# Mutational analysis of a minibinder against a Salvia splendens CCHC-type zinc finger protein

Target, a CCHC-type zinc finger protein from Salvia splendens (possibly one domain): MLSSMSLELQRQHEHMLPYEMLKHLESLYASQAQTMEYEILHDLFKCKLHDGGKVSEHVLKMIGLIERLASIGMVLPANASTNLILQSLPSSFENFIVNFNMNNTKVGLPKLHNMLKTYESSTAKTWSY

Starting binder: MSLDDIFRAFVIFFREAQDFGKDDDDREEYRNVLQVMAIILEANKDKSPKFRELLEEVKKAMQ

Structure prediction before any mutation:
Amino acid sequence: MLSSMSLELQRQHEHMLPYEMLKHLESLYASQAQTMEYEILHDLFKCKLHDGGKVSEHVLKMIGLIERLASIGMVLPANASTNLILQSLPSSFENFIVNFNMNNTKVGLPKLHNMLKTYESSTAKTWSY
Amino acid sequence: MSLDDIFRAFVIFFREAQDFGKDDDDREEYRNVLQVMAIILEANKDKSPKFRELLEEVKKAMQ
């Protein structure tokens, strides 16, 4: 049931408040904060398309991060990968996201990429001909 | 490359996100970080009891 290491960890934390237990766990593992796993997750959490940015480059970056995440064992099914990309988009894509979800759209990431590029082009107000 | 390394990274980011959530000007980023964590953890919750436990804490923080 419990290894001697697991039992030792349980004893160290049995008398701590929940908050202090989480801080203790963070300090035990914080020295590894600059690992490849940390960097992949950091980039995923912070990767957002800002207004004025090009969606094509952003989606390629997101696909690359999702592939790197899979390479370290955190595989995402297609619906999860789609959700990550959609949630990283700015409010100017809100109507795309609403329609995509309302129609229960199920496409692979390459097609999602093309759909987003098309939406961007169709909604961009280039200011002259 | 281990699940323990990934778990440690999630714990660090969860704590950082909770610290952001205390400041009104960072509340949107806090919710975005939690939402990304939830998507990834939900897809992988059966790989470790630690992931399942953290997912429950993330869901509670999102309420």

All structures and binding effects reported here were predicted by computation, not measured in a laboratory.

## Round 1: Arg8 to Ser, Asn32 to Gln, Asn44 to Tyr

The binder bearing these mutations was predicted to fall far below the baseline, the starting design. In binder helix 2, Tyr44 still touched target Met74 but lacked the Asn44 hydrogen bond to the target Val75 backbone, a plausible cost. Ser8 and Gln32 met target Tyr29 and Lys48, respectively, and the pose shifted.

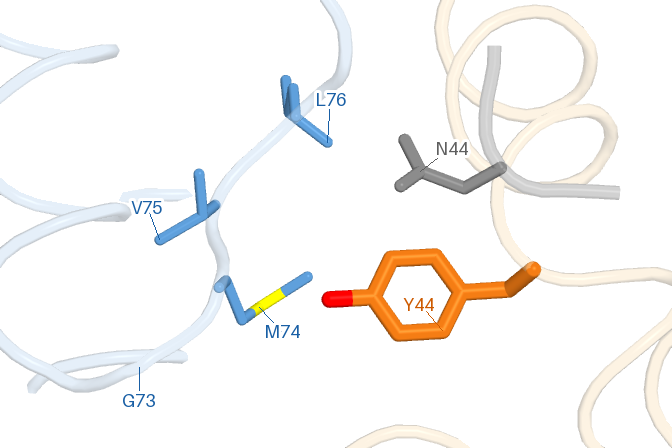
Asn44 to Tyr near target Met74 and Val75, with the old side chain gray, the new one orange and target residues blue. Dashes in these pictures mark polar contacts in a single prediction; the text follows the consensus of the predictions, so the two can differ.

## Round 2: Asp5 to Asn, Ile6 to Met, Ile39 to Leu

Predicted affinity declined from the baseline. Asn5 removed a like-charge pairing with target Glu37, but its helix 1 neighbor Met6 lost target Glu37 and Ile72. In helix 2, Leu39 traded target Asn83 and Leu84 for Asn79. Poorer packing in the shifted pose may have outweighed any electrostatic relief.

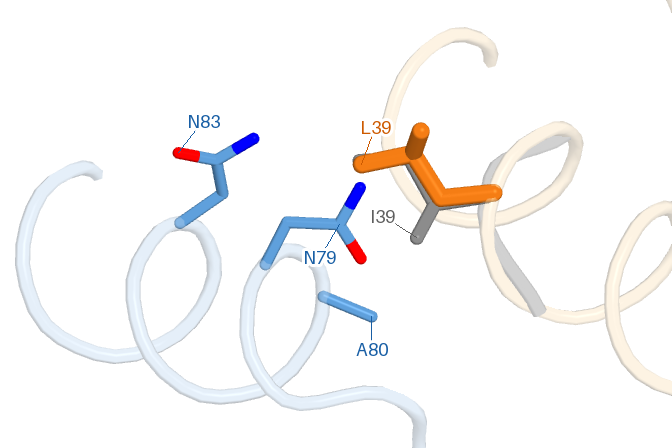
Ile39 to Leu near target Asn79, Ala80 and Asn83, with the old binder laid onto the new pose.

## Round 3: Val11 to Leu, Met37 to Ser, Ile40 to Leu

This variant showed a large predicted affinity loss and could not be placed reliably. Val11 had been peripheral, whereas helix 2 residues Met37 and Ile40 had covered target Phe45, Leu69 and Leu76. A small polar serine and a differently branched leucine may have fitted that hydrophobic surface poorly.

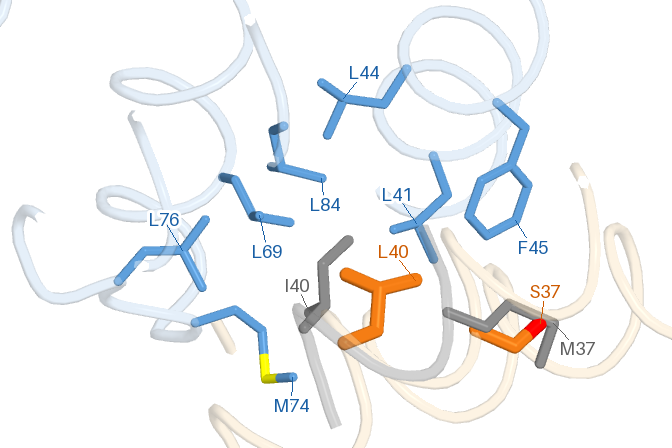
Met37 to Ser and Ile40 to Leu near target Phe45, Leu69 and Leu76, overlaid on the earlier pose.

## Round 4: Phe20 to His, Val36 to Ile

The pair was a predicted regression from the baseline. His20 made no lasting contact, while the larger Ile36 in helix 2 exchanged target Gln87 for Asn83. The added bulk may have driven the accompanying shift, which broke the salt bridge from binder Arg15 to target Glu26.

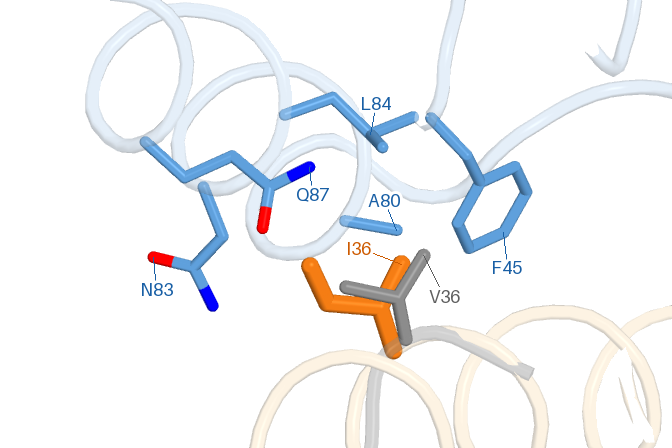
Val36 to Ile near target Phe45, Asn83 and Gln87, with the old binder laid onto the new pose.

## Round 5: Arg8 to Tyr, Glu29 to Thr

With these mutations, modelled binding weakened sharply and the pose became uncertain. Arg8 in helix 1 and Glu29 in helix 2 had only grazed target Gln32 and Lys46, respectively, so the contacts did not explain the loss.

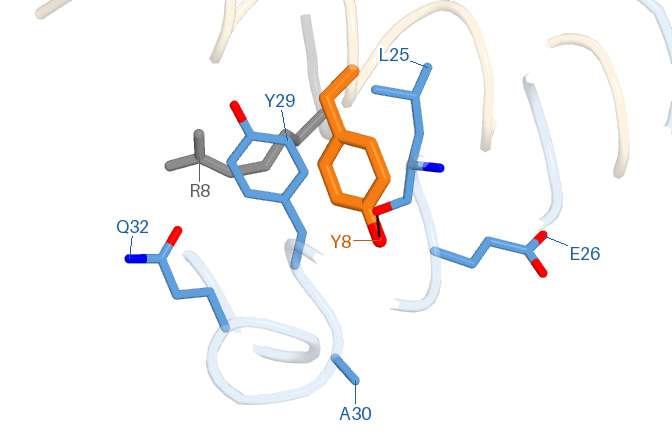
Arg8 to Tyr near target Tyr29 and Gln32.

## Round 6: Phe10 to Asn, Ile12 to Tyr

The binder bearing both helix 1 mutations greatly underperformed the baseline in prediction, with no dependable pose. Phe10 had rested against target Leu41, Phe45 and Met74, and Ile12 against target Tyr38. Polar asparagine probably suited the nonpolar patch badly, although Tyr12 may have contributed.

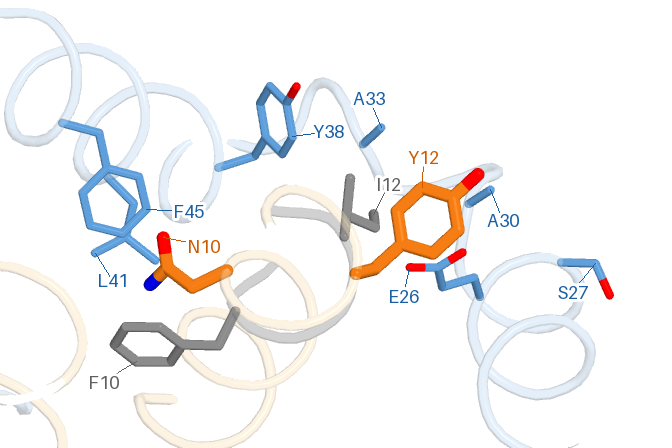
Phe10 to Asn and Ile12 to Tyr near target Tyr38, Leu41 and Phe45, overlaid on the earlier pose.

## Round 7: Phe10 to His, Arg15 to Gln

Computed affinity fell steeply from the baseline, and no reliable complex emerged. Histidine put a more polar ring at the same hydrophobic position, while neutral Gln15 could not replace the helix 1 salt bridge to target Glu26. Either could have been responsible.

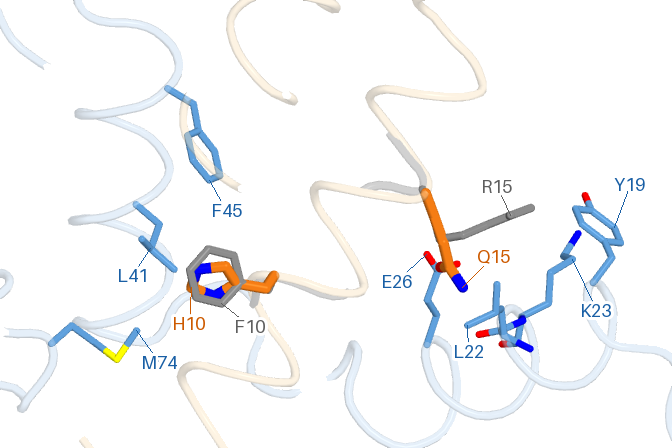
Phe10 to His and Arg15 to Gln near target Glu26, Leu41 and Phe45, overlaid on the earlier pose.

## Round 8: Ala9 to Leu, Val36 to Ser, Asn44 to Val

This variant gave a predicted affinity loss. In a shifted pose, Leu9 in helix 1 touched target Glu37 instead of Tyr38. Ser36 hydrogen-bonded to target Gln87 but left Leu84. Val44, like Tyr44 earlier, lacked the bond to target Val75, again suggesting that the asparagine amide mattered.

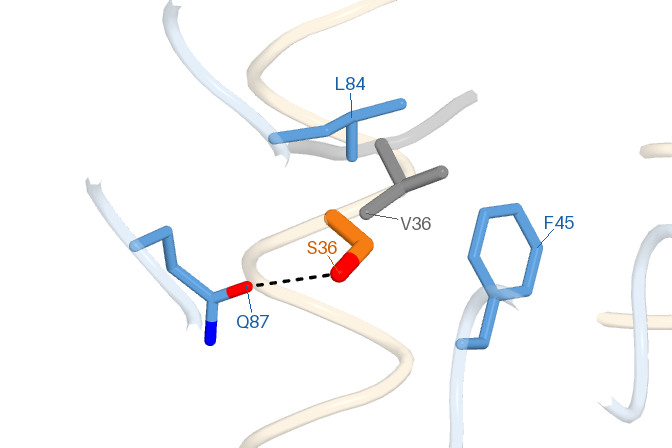
Val36 to Ser near target Phe45, Leu84 and Gln87.

## Round 9: Arg8 to Val, Ile12 to Glu, Val36 to Asn

The predictions showed essentially no change from the baseline, which was retained. Val8 had no steady partner, Glu12 kept target Tyr38, and Asn36 added hydrogen bonds to target Asn83 and Gln87. These may have offset the aromatic packing that binder Phe10 and Phe13 partly lost as the pose moved.

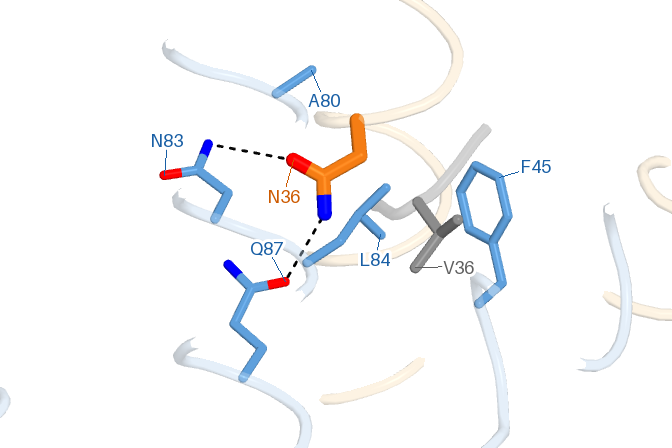
Val36 to Asn near target Phe45, Asn83 and Gln87.

## Round 10: Ile6 to Lys, Val36 to Leu

With this pair, predicted binding weakened greatly and no pose was trustworthy. Lys6 introduced a charge where isoleucine had touched hydrophobic target Ile72 and Met74. Leu36 added bulk where valine had met target Phe45 and Leu84, possibly crowding them.

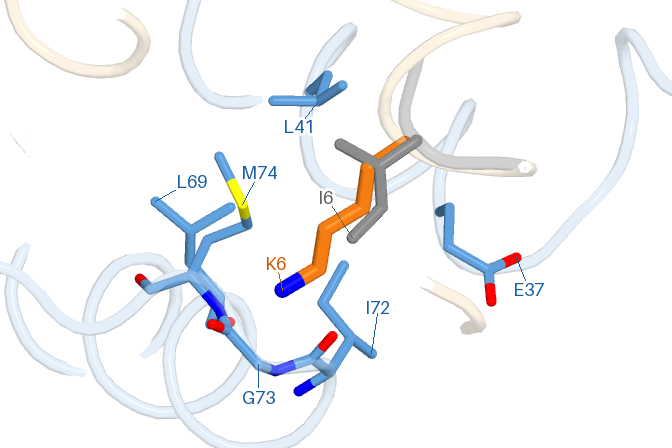
Ile6 to Lys near target Glu37, Ile72 and Met74, overlaid on the earlier pose.

## Round 11: Phe13 to Trp, Glu29 to Asp

The binder bearing these mutations was predicted to trail the baseline by far and had no well-defined pose. Phe13 in helix 1 had nestled among target Tyr38, Leu41, His42 and Phe45, where tryptophan may have been too large. The effect of shortening Glu29 could not be separated.

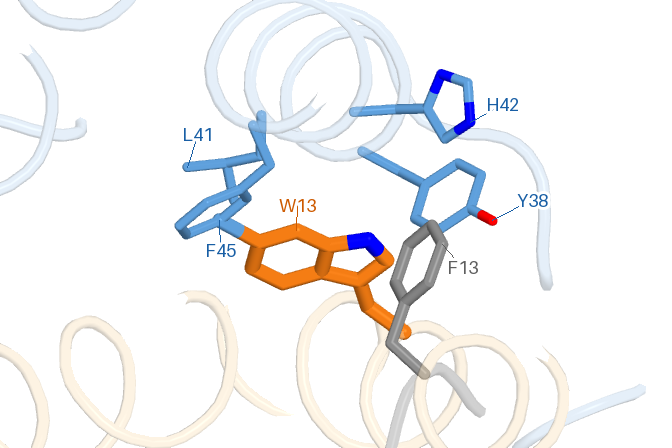
Phe13 to Trp near target Tyr38, Leu41, His42 and Phe45.

## Round 12: Leu3 to Ile, Lys47 to Pro

Predicted affinity dropped far below the baseline, leaving the pose unresolved. Leu3, in the N-terminal loop, had only brushed target Met74. Proline could not reproduce the Lys47 hydrogen bond to the target Gly73 backbone and may have distorted helix 2.

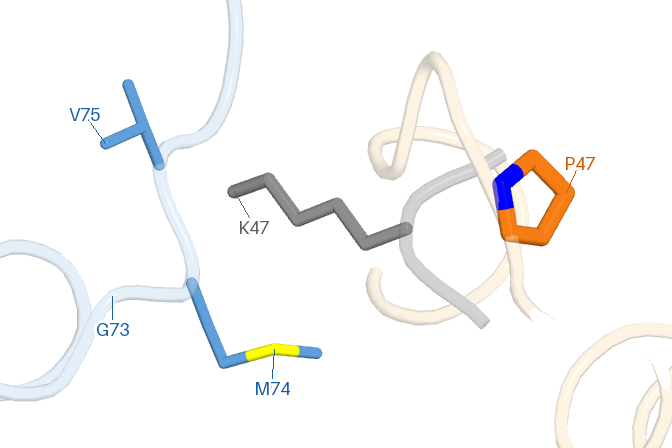
Lys47 to Pro near target Gly73 and Met74, overlaid on the earlier pose.

## Round 13: Phe10 to Leu, Phe13 to Tyr

This variant produced a large predicted loss, without a credible pose. Both original rings had contacted target Leu41 and Phe45. Leucine preserved hydrophobicity but changed shape, while tyrosine added a hydroxyl that the site may not have accommodated.

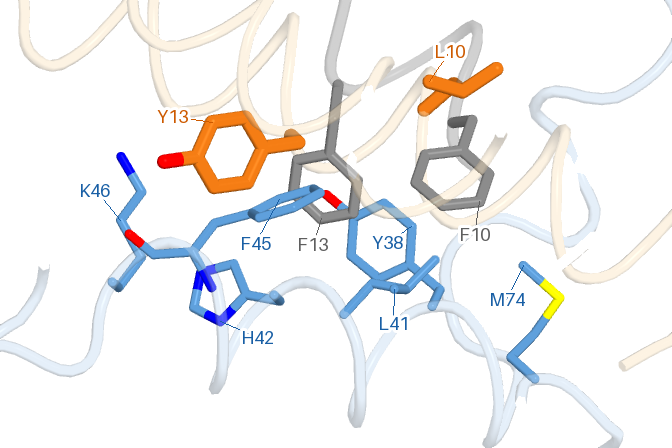
Phe10 to Leu and Phe13 to Tyr near target Tyr38, Leu41 and Phe45, overlaid on the earlier pose.

## Round 14: Phe10 to Met, Asn32 to His

The pair was a predicted improvement and became the baseline. Met10 retained only target Leu41. In helix 2, where Asn32 had scarcely reached the target, His32 packed against target Lys48 and Gln87 and hydrogen-bonded to Gln87 and the Phe45 backbone. This polar anchoring was the likelier source of the gain, though it was not tested alone.

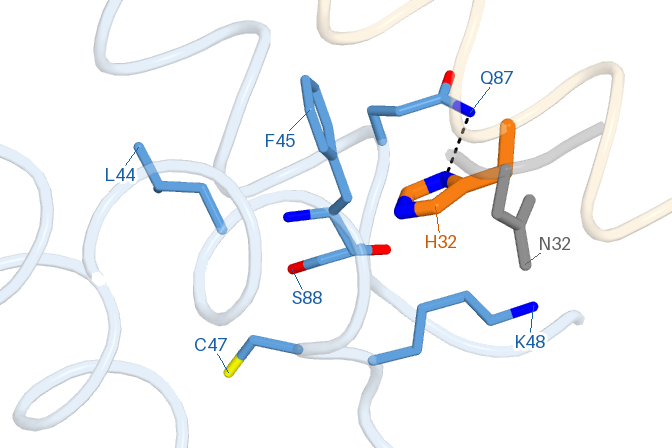
Asn32 to His near target Phe45, Lys48 and Gln87.

## Round 15: Leu3 to Tyr, Ile6 to Thr, Ile12 to Arg

With these mutations, modelled binding improved, and all were carried forward. The larger Tyr3 lay against target Gly73 and Met74, while the smaller Thr6 kept only Met74. Position 12, disengaged since the previous round, now reached target Tyr29 and Tyr38 with arginine's long side chain. The added contacts apparently outweighed the losses.

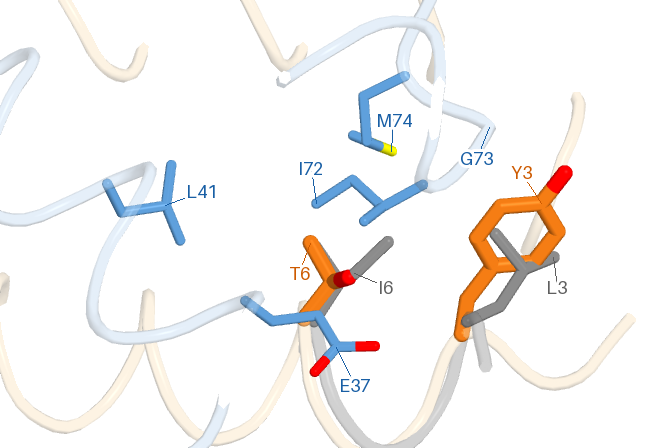
Leu3 to Tyr and Ile6 to Thr near target Ile72, Gly73 and Met74.

## Round 16: Arg8 to Asn, Phe13 to Tyr, Glu29 to Arg

The binder bearing this set was predicted to perform far worse than the baseline and could not be positioned confidently. Arg8 had been marginal, but Tyr13 again enlarged a closely packed residue. Arg29 reversed a charge that by now formed a salt bridge with target Lys46, probably adding repulsion.

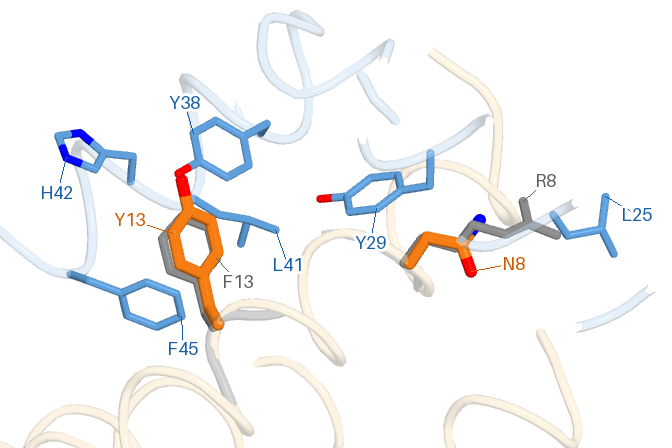
Arg8 to Asn and Phe13 to Tyr near target Tyr29, Tyr38 and Phe45, overlaid on the earlier pose.

## Round 17: Phe13 to Leu, Val36 to Ala

Computed affinity rose above the baseline, and both mutations were kept. Leu13 preserved all of phenylalanine's partners, while Ala36 held target Phe45 but released Leu84. Binder Glu16 gained a hydrogen bond to target Tyr38, and binder His32 reached target Ser88. The smaller side chains may together have let the helices seat better.

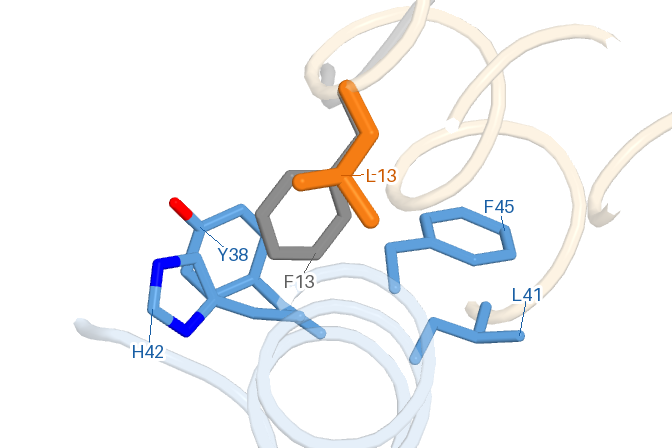
Phe13 to Leu near target Tyr38, Leu41, His42 and Phe45.

## Round 18: Asp24 to Thr, Gln35 to Gly

This variant showed approximate parity in predicted affinity and was not adopted. Loop position 24 stayed clear of the target, and position 35 in helix 2 only skimmed target Gln87 before and after, consistent with minor roles.

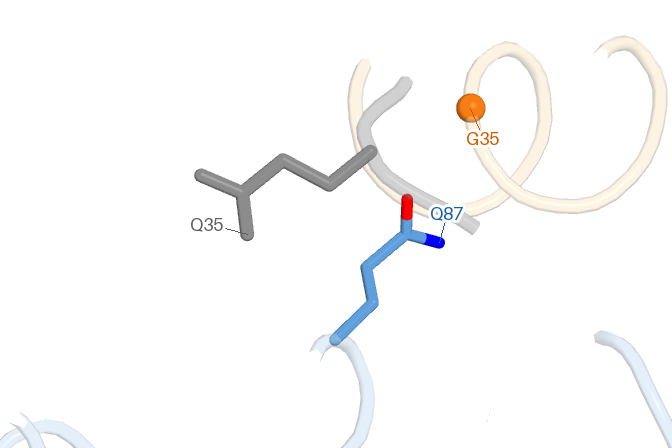
Gln35 to Gly near target Gln87.

## Round 19: Asp5 to Ser, Met10 to Phe

The pair brought no clear predicted change, so the baseline stood. Ser5 replaced the like-charge pairing with a hydrogen bond to target Glu37, and Phe10 regained target Met74, but binder His32 lost target Ser88. The result suggested that methionine was not essential at position 10.

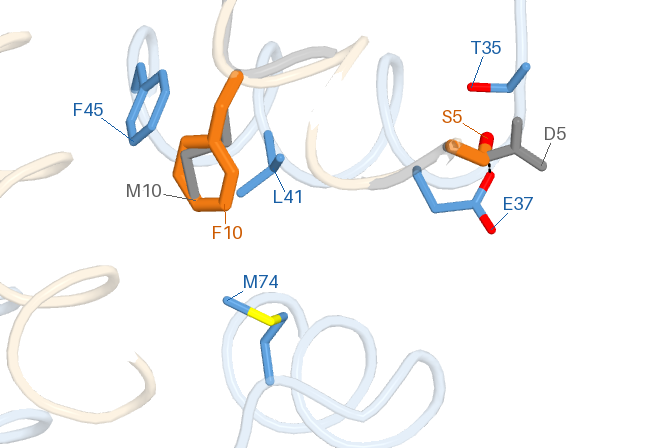
Asp5 to Ser and Met10 to Phe near target Glu37, Leu41 and Met74, with the old binder laid onto the new pose.

## Final design

The best design combined the mutations of rounds 14, 15 and 17. It had a confidently modelled interface and was predicted to bind far better than the starting binder.

Final sequence: MSYDDTFRAMVRLFREAQDFGKDDDDREEYRHVLQAMAIILEANKDKSPKFRELLEEVKKAMQ

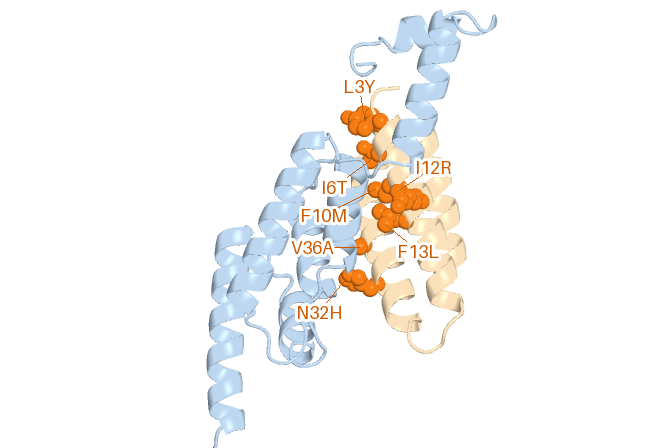
The final complex, with the target pale blue, the binder pale orange and side chains that differ from the start as orange spheres.

## What the predictions favored

The predictions favored nonpolar coverage of target Tyr38, Leu41, Phe45, Leu69, Leu76 and Leu84. The binder supplied it through Leu13, Met or Phe at position 10, Ala9, Val33, Ala36, Met37, Ile39 and Ile40, while Tyr3, Thr6 and Phe51 covered target Met74.

Polar anchors surrounded this core. Binder His32 bonded to target Gln87 and the Phe45 backbone, and binder Asn44 and Lys47 to the backbones of target Val75 and Gly73. Binder Glu29 paired with target Lys46, and binder Arg12 and Glu16 engaged target Tyr38.

The predictions disfavored variants with larger aromatics at binder position 13, Ile or Leu at 36, polar residues or Leu at 10, Lys at 6, Ser at 37, Pro at 47, or replacements of Glu29 or Asn44. Because mutations were always combined, these individual preferences remained inferences.